Side-chain edits in an antibody Fv directed at elongation factor 1-beta

The site on elongation factor 1-beta from unclassified Methanomassiliicoccales poses a problem of mixed chemistry. A phenylalanine and a glycine form a short loop between largely nonpolar strand residues, with acidic side chains nearby. A binder has to cover the hydrocarbon surface while accommodating charged groups and backbone amides that give up water on burial. All structures and effects on binding described here are computed estimates, and none has been tested by experiment.

Target sequence, possibly a single domain of the protein: MGQVASVHTLMSEDPDFNYEKLGNDLQSLVPSGIKVIRTEVKPLAFGLKMLEVTCIMQDAAGLIEELEKVYSSIEGISNVEVKEVGLI

Starting Fv: VH: DVQLKQSGSSLVQPSQSLSVTCTVSGFSLTSSALHWVRQSPGKGLEWLGVIFLSGSTLYNAAFISRLSITKDNSKSQVFFKMNSLQARDTAIYYCARLKKTPNQEGAIDYWGQGTSVTVSS VL: DIQVTQTPSSLSASLGGKVTITCKTSQDVGNFLAWYQHKPGKGPRLLIHYADKLQPGIPSRFSGSGSGRDYSFSISNLEPEDIATYYCLQYLEVGTFGGGTKLEIK

This is the structural model for those sequences.
């Protein structure tokens, strides 16, 4: 019955990508049962940026993998990396 | 096996244009951005611009009015063009690639052989 | 564009000694600052990226530090091969090199 927190980074190679809009839309994009609790736009090199996303969900098999599939399907996102996944 | 090969040295008359082609191998222009840097006797190193995977560009403000970077992914080539050269533009011009790191913190670390450009006075 | 002021423009030091070079930026660059060695007839060599991360194969006598708008680079235990010009590069946005520091060893 434990909960899991995940932290991922979503990155685009488009210097004009609208990370703030993505952050505002993420709750409607993620799988059912996953809550987006934080998004933060962070700088990368040469004017690129990334979105750091924190979610919580129940500890259930396949949920993280399904979340990562959704992240990878977002138009304009070219790289998705896990920063942290753990029981809370 | 990563290589960046540049077109050869040139002598340019004042007001003319410079064109340099960088041909890459060992990686794809659809997965790596390419940067341009020059080294001049008077000013040392200057970063000139970048072309990203998407074809979007970012230029040094001092050069934006006369600089154009384009590419052909299928030929693995990046094309550098600079207009209205003057004596102060005499330099060695380099194409270069960022080393990718997991944290996306990497800096430019792979360089072409350089193209020596002399602008006659 | 972000301006970079590198000091000093030149240095003279003894073998086995230590030198420190500084770069100041016109705004916070979030540790997106690198240090390069440049020798005549060769392309630039990346020594340190992200303010303080030493590149593989670079001796540990090279070091970087700093944050925000103020960054430092040091070479300890100077060797004859360290004769070169050193540059910082801020690469948060449009890349900007510092003016360079020419190192001589007496």

Numbering runs sequentially along each chain and follows no antibody scheme. Binder residues are marked VH or VL. In the starting model, target F46 is surrounded by VH H35, W47, L98 and I108 and by VL Y91. VL F32 lies against target P43, L44 and A45, and VH F52 against target P15 and L48. Each mutant is built from and compared with the template, meaning the best design up to that point.

1. Against the target, the VH G106L mutant is predicted to perform on par with the template. The glycine, in CDR-H3, only grazes target A45, and the leucine makes similarly slight contact with target L48. The added hydrocarbon appears to bury too little surface to matter, and the glycine stays.

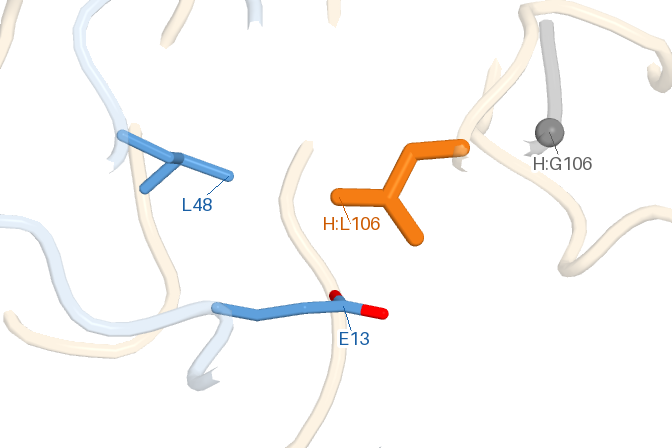
VH G106L near target E13 and L48, with the earlier binder overlaid on the new pose and, as in all close-ups, the old side chain gray, the new one orange and target residues blue. These views use one predicted model apiece and draw its polar contacts as dashes; the text counts only contacts that most of the models share.

2. Modeling of VH F52L against the target places it below the template. The CDR-H2 phenylalanine rests against target P15 and L48, whereas the leucine mutant cannot be positioned reliably. Leucine is also hydrophobic, so the loss suggests that this patch needs the reach or flat face of an aromatic ring. The edit is dropped.

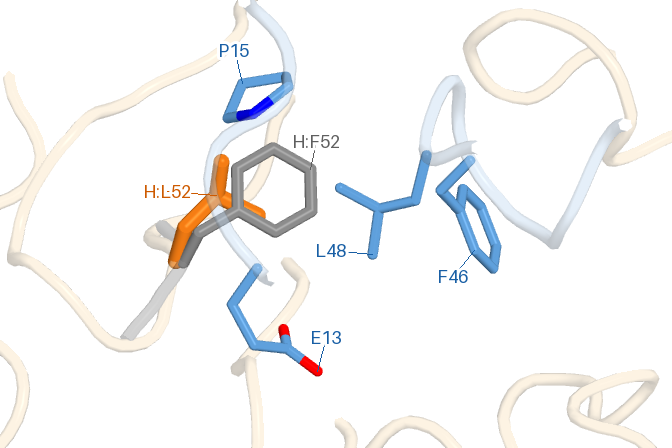
VH F52L, overlaid on the earlier design's pose, with target E13, P15, F46 and L48.

3. For the VH P102R mutant, predicted affinity stays level with the template. Both proline and arginine make only marginal contact with target E81, although the neighboring VH N103 gains a backbone hydrogen bond to that glutamate. Arginine could in principle pair with the carboxylate, but no salt bridge appears in the model. The template is unchanged.

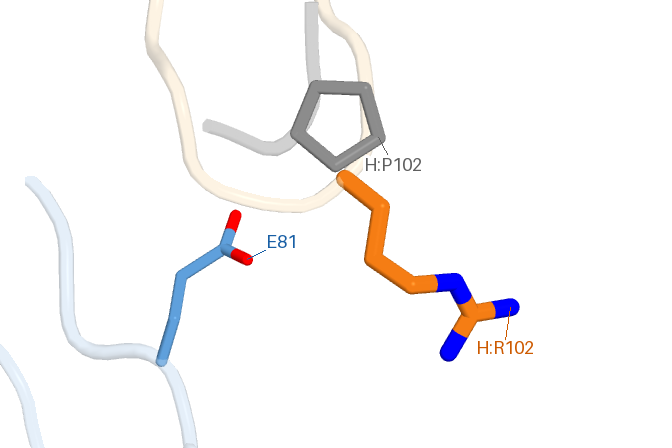
VH P102R beside target E81.

4. Computed binding after VH Q104I is about the same. The CDR-H3 glutamine lies against target M11, a partner that should also suit a nonpolar isoleucine. The mutant's pose is too uncertain to show whether that contact survives, so the tie says little about what the position prefers. Glutamine is retained.

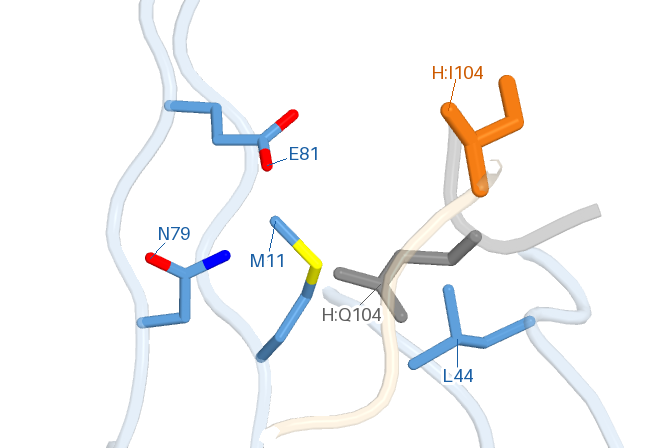
VH Q104I with target M11, L44, N79 and E81.

5. The VH N103K mutant is predicted to outperform the template. Neither the asparagine nor the lysine holds a steady contact with the target, so direct interactions do not explain the gain. Longer-range attraction to the acidic surface or a change in CDR-H3 conformation could contribute. This mutant becomes the template.

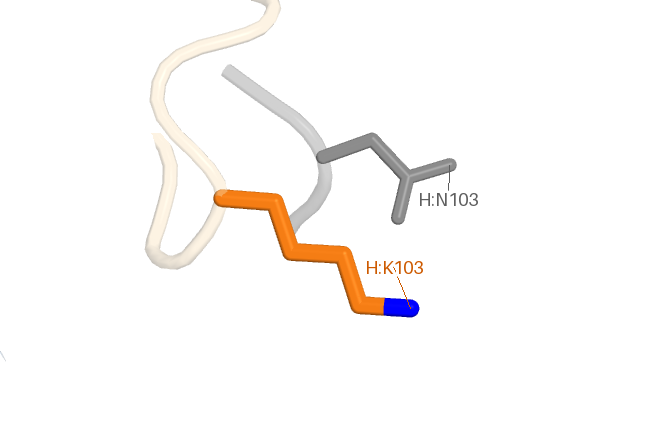
VH N103K, with no target residue near enough to be drawn.

6. Modeling places VL G95P far below the template. The CDR-L3 glycine just brushes target F46, and no dependable pose emerges with proline. Proline adds bulk, restricts the backbone and removes an amide hydrogen, so it may crowd the target phenylalanine or distort the loop beside it. The edit is not kept.

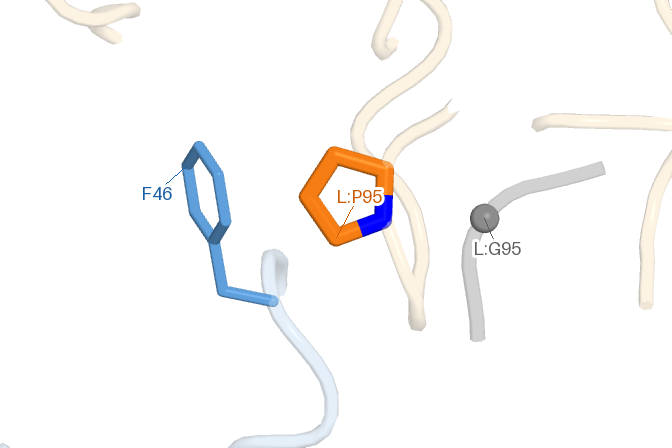
VL G95P next to target F46.

7. With VL Y91I, predicted affinity falls. The tyrosine packs against target A45 and F46, and its backbone forms a hydrogen bond with the backbone of F46. The isoleucine mutant has no well-defined placement. A shorter, beta-branched side chain probably cannot replace the ring as a wall around target F46, and it may also disturb the backbone pairing. Tyrosine stays.

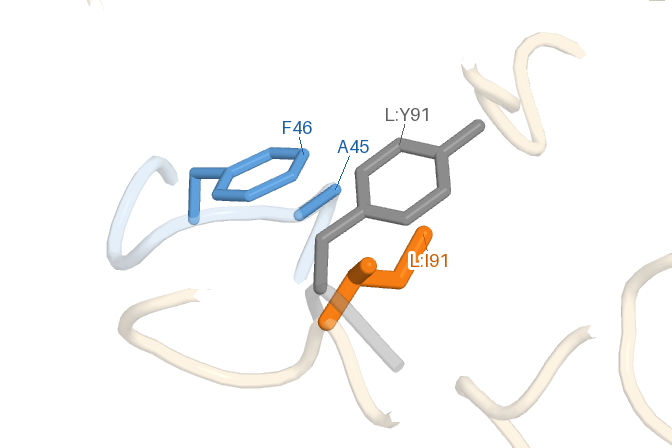
VL Y91I with target A45 and F46.

8. Binding after VL L92F is predicted to be weaker. The leucine contacts target P43, while its backbone is hydrogen-bonded to those of target F46 and G47. With phenylalanine the model does not settle on a trustworthy pose. One plausible reading is that the larger, rigid ring fits poorly where the two main chains approach so closely. Leucine is retained.

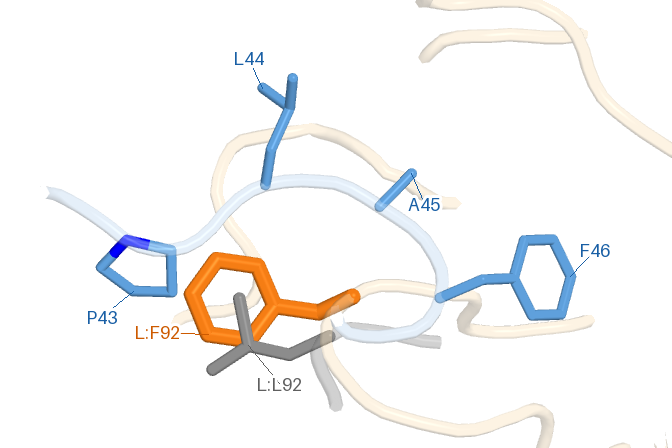
VL L92F with target P43, L44, A45 and F46.

9. The VH P102A mutant is expected to perform worse than the template. In the present template, which carries VH K103, the proline makes a backbone hydrogen bond to target N79. The alanine mutant lacks that bond and only skims target E81, which suggests a shift of CDR-H3. Arginine was tolerated here in an earlier template, so the results do not establish a strict need for proline. The edit is discarded.

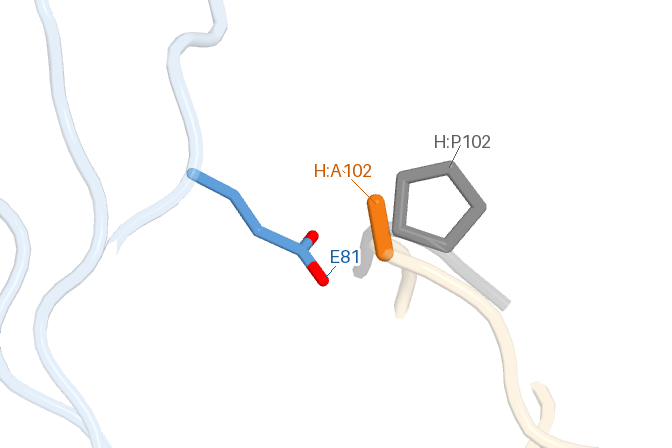
VH P102A near target E81, with the earlier binder overlaid on the new pose.

10. Modeling of VL F32Y puts it far below the template. The CDR-L1 phenylalanine lies against target L44 and A45, and the tyrosine mutant cannot be placed with confidence. The only chemical difference is a hydroxyl group. It may be too long for the available space, or be buried against this nonpolar stretch without a hydrogen-bonding partner. The template stands.

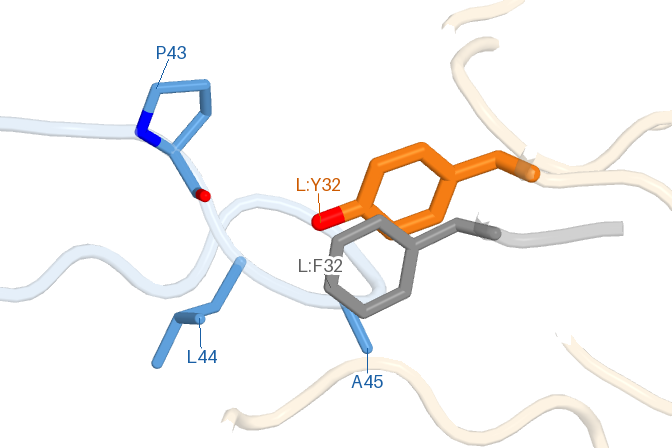
VL F32Y, overlaid on the earlier design's pose, with target P43, L44 and A45.

11. For the VH F52Y mutant, predicted affinity rises. Tyrosine preserves the packing against target P15 and L48 and adds a hydrogen bond to the backbone of target F46. Together with the leucine result, this suggests that the ring supplies the fit and the hydroxyl supplies an extra anchor. The same substitution fares very differently at VL 32, so the value of a hydroxyl seems to depend on having a partner within reach. The edit is carried forward with VH N103K.

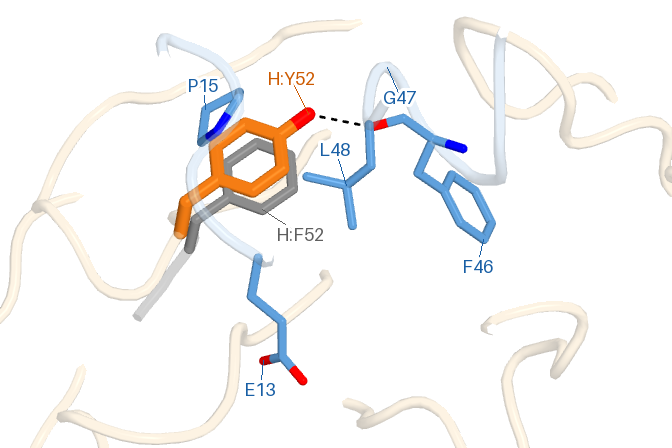
VH F52Y with target E13, P15, F46, G47 and L48.

12. Computed binding after VH K100F is stronger. The lysine forms a salt bridge with target E13, whereas the phenylalanine packs against target F46. E13 is not left unpaired, because it gains a salt bridge with VH R97 and a hydrogen bond from the backbone of VH A33. VH L53 also comes into contact with target D14. In exchange, the hydrogen bonds from VH S56 to target D16 and from the VH P102 backbone to target N79 are lost, as is the packing of VH Q104 on target M11. The gain plausibly reflects fuller burial of F46 with E13 still compensated, although the wider rearrangement prevents assigning it to one contact. The edit joins the template.

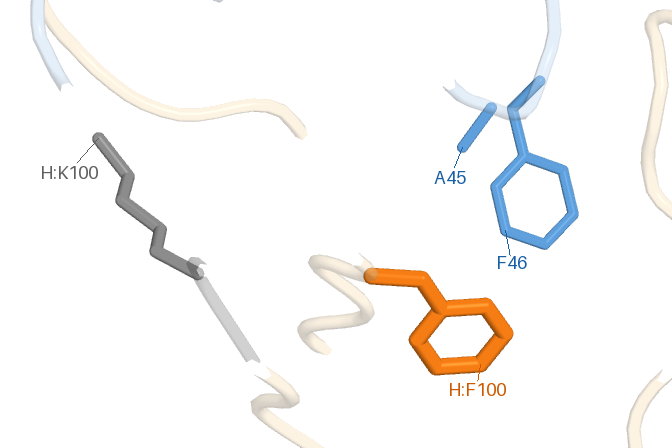
VH K100F with target A45 and F46, with the earlier binder overlaid on the new pose.

13. The VH S54E mutant is predicted to match the template. The CDR-H2 serine has no persistent target contact. Glutamate reaches far enough to pack against target P15, but it brings its negative charge close to target D14 and D16. Added packing and charge repulsion may roughly cancel, and serine is kept.

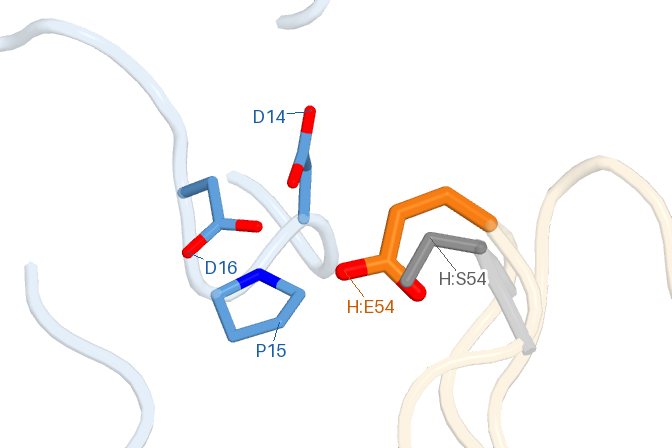
VH S54E with target D14, P15 and D16.

14. Modeling places VL E93R level with the template. Glutamate and arginine both lie against target G47, and neither forms a salt bridge with the target. Tolerance of a full charge reversal suggests that this contact depends little on the charged tip. It also shows that extra positive charge does not automatically help against an acidic target. Glutamate remains.

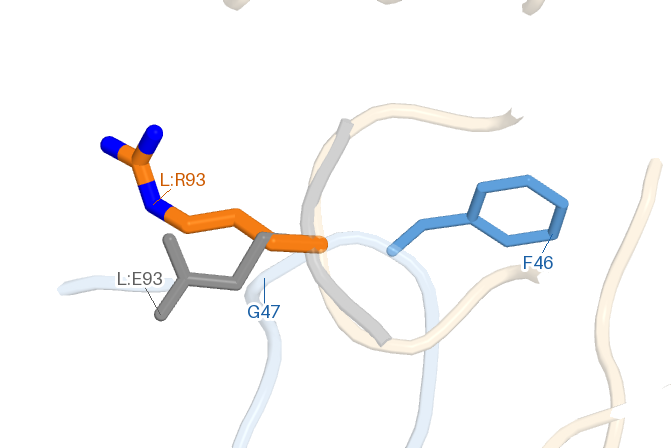
VL E93R with target F46 and G47.

15. With VL F32M, predicted affinity increases. In the current template the phenylalanine contacts target P43 and L44, and methionine contacts the same residues, so no new partner accounts for the gain. A slimmer, flexible nonpolar chain may follow this surface more closely than a rigid ring. That reading also fits the large loss with the bulkier, more polar tyrosine. The edit is adopted.

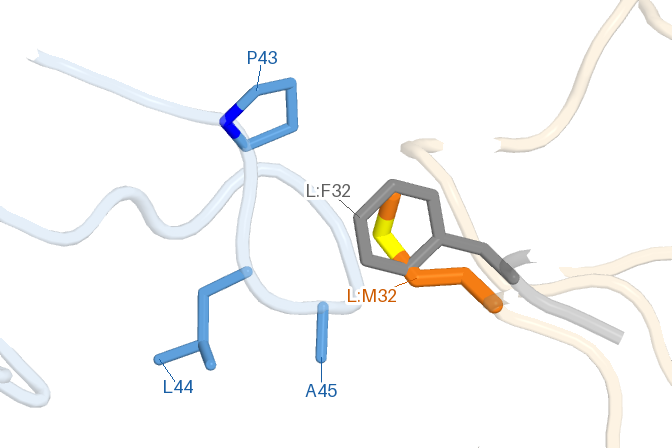
VL F32M with target P43, L44 and A45.

16. Binding after VL G95L is predicted to be much weaker. Leucine packs against target F46, which the glycine only brushes, and VH S56 gains contact with target P15 and a hydrogen bond to target D16. However, VH W47 loses its contact with F46, VH L53 leaves target D14, and the salt bridge between VH R97 and target E13 disappears. The leucine appears to intrude on the space around F46 and shift the target. Since proline is also strongly disfavored, this position probably needs the small size or backbone freedom of glycine, which is retained.

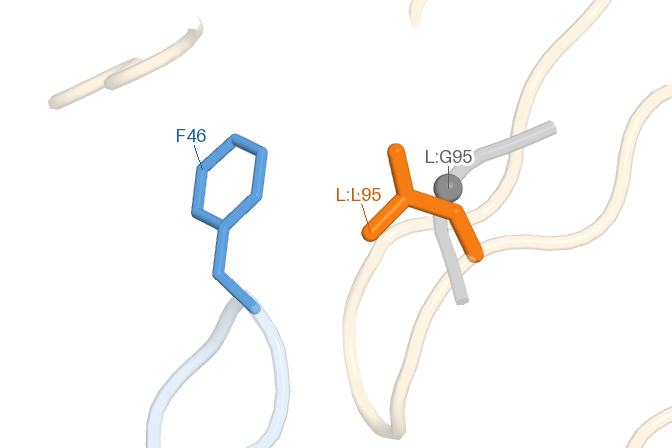
VL G95L next to target F46.

The best design carries VH F52Y+K100F+N103K and VL F32M. It is predicted to bind far better than the starting Fv, and its interface is modeled with confidence.

Final Fv: VH: DVQLKQSGSSLVQPSQSLSVTCTVSGFSLTSSALHWVRQSPGKGLEWLGVIYLSGSTLYNAAFISRLSITKDNSKSQVFFKMNSLQARDTAIYYCARLKFTPKQEGAIDYWGQGTSVTVSS VL: DIQVTQTPSSLSASLGGKVTITCKTSQDVGNMLAWYQHKPGKGPRLLIHYADKLQPGIPSRFSGSGSGRDYSFSISNLEPEDIATYYCLQYLEVGTFGGGTKLEIK

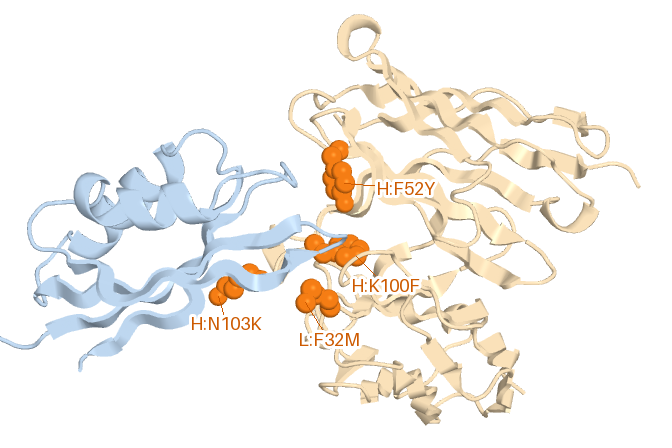
The whole final complex, with the target pale blue, the binder pale orange and the side chains that differ from the start shown as orange spheres.

The predictions favor a binder that encloses target F46 in mostly aromatic and nonpolar side chains, here VH H35, W47, L98 and F100 and VL Y91. CDR-L3 secures the same loop through backbone hydrogen bonds from VL Y91 to target F46 and from VL L92 to target G47. Tyrosine is preferred at VH 52, where it covers target P15 and L48 and bonds to the F46 backbone. The surface at target P43 and L44 favors a flexible nonpolar residue such as methionine at VL 32, with leucine at VL 92.

Around this core, the final model pairs target E13 with the basic side chains of VH R97 and K99. CDR-H3 also covers target M11 with VH T101 and P102 and target M50 with VH P102, and it forms hydrogen bonds to target N79 and E81. Lysine is favored over asparagine at VH 103. Its backbone bonds to target E81 in the final model, though the reason for the original gain remains uncertain.

The predictions argue against replacing the glycine at VL 95, exchanging the rings at VH 52 or VL 91 for branched aliphatic chains, and placing tyrosine at VL 32, phenylalanine at VL 92 or alanine at VH 102. Added charge or bulk at the margins, as tried at VH 54, VH 106 and VL 93, brings no predicted benefit.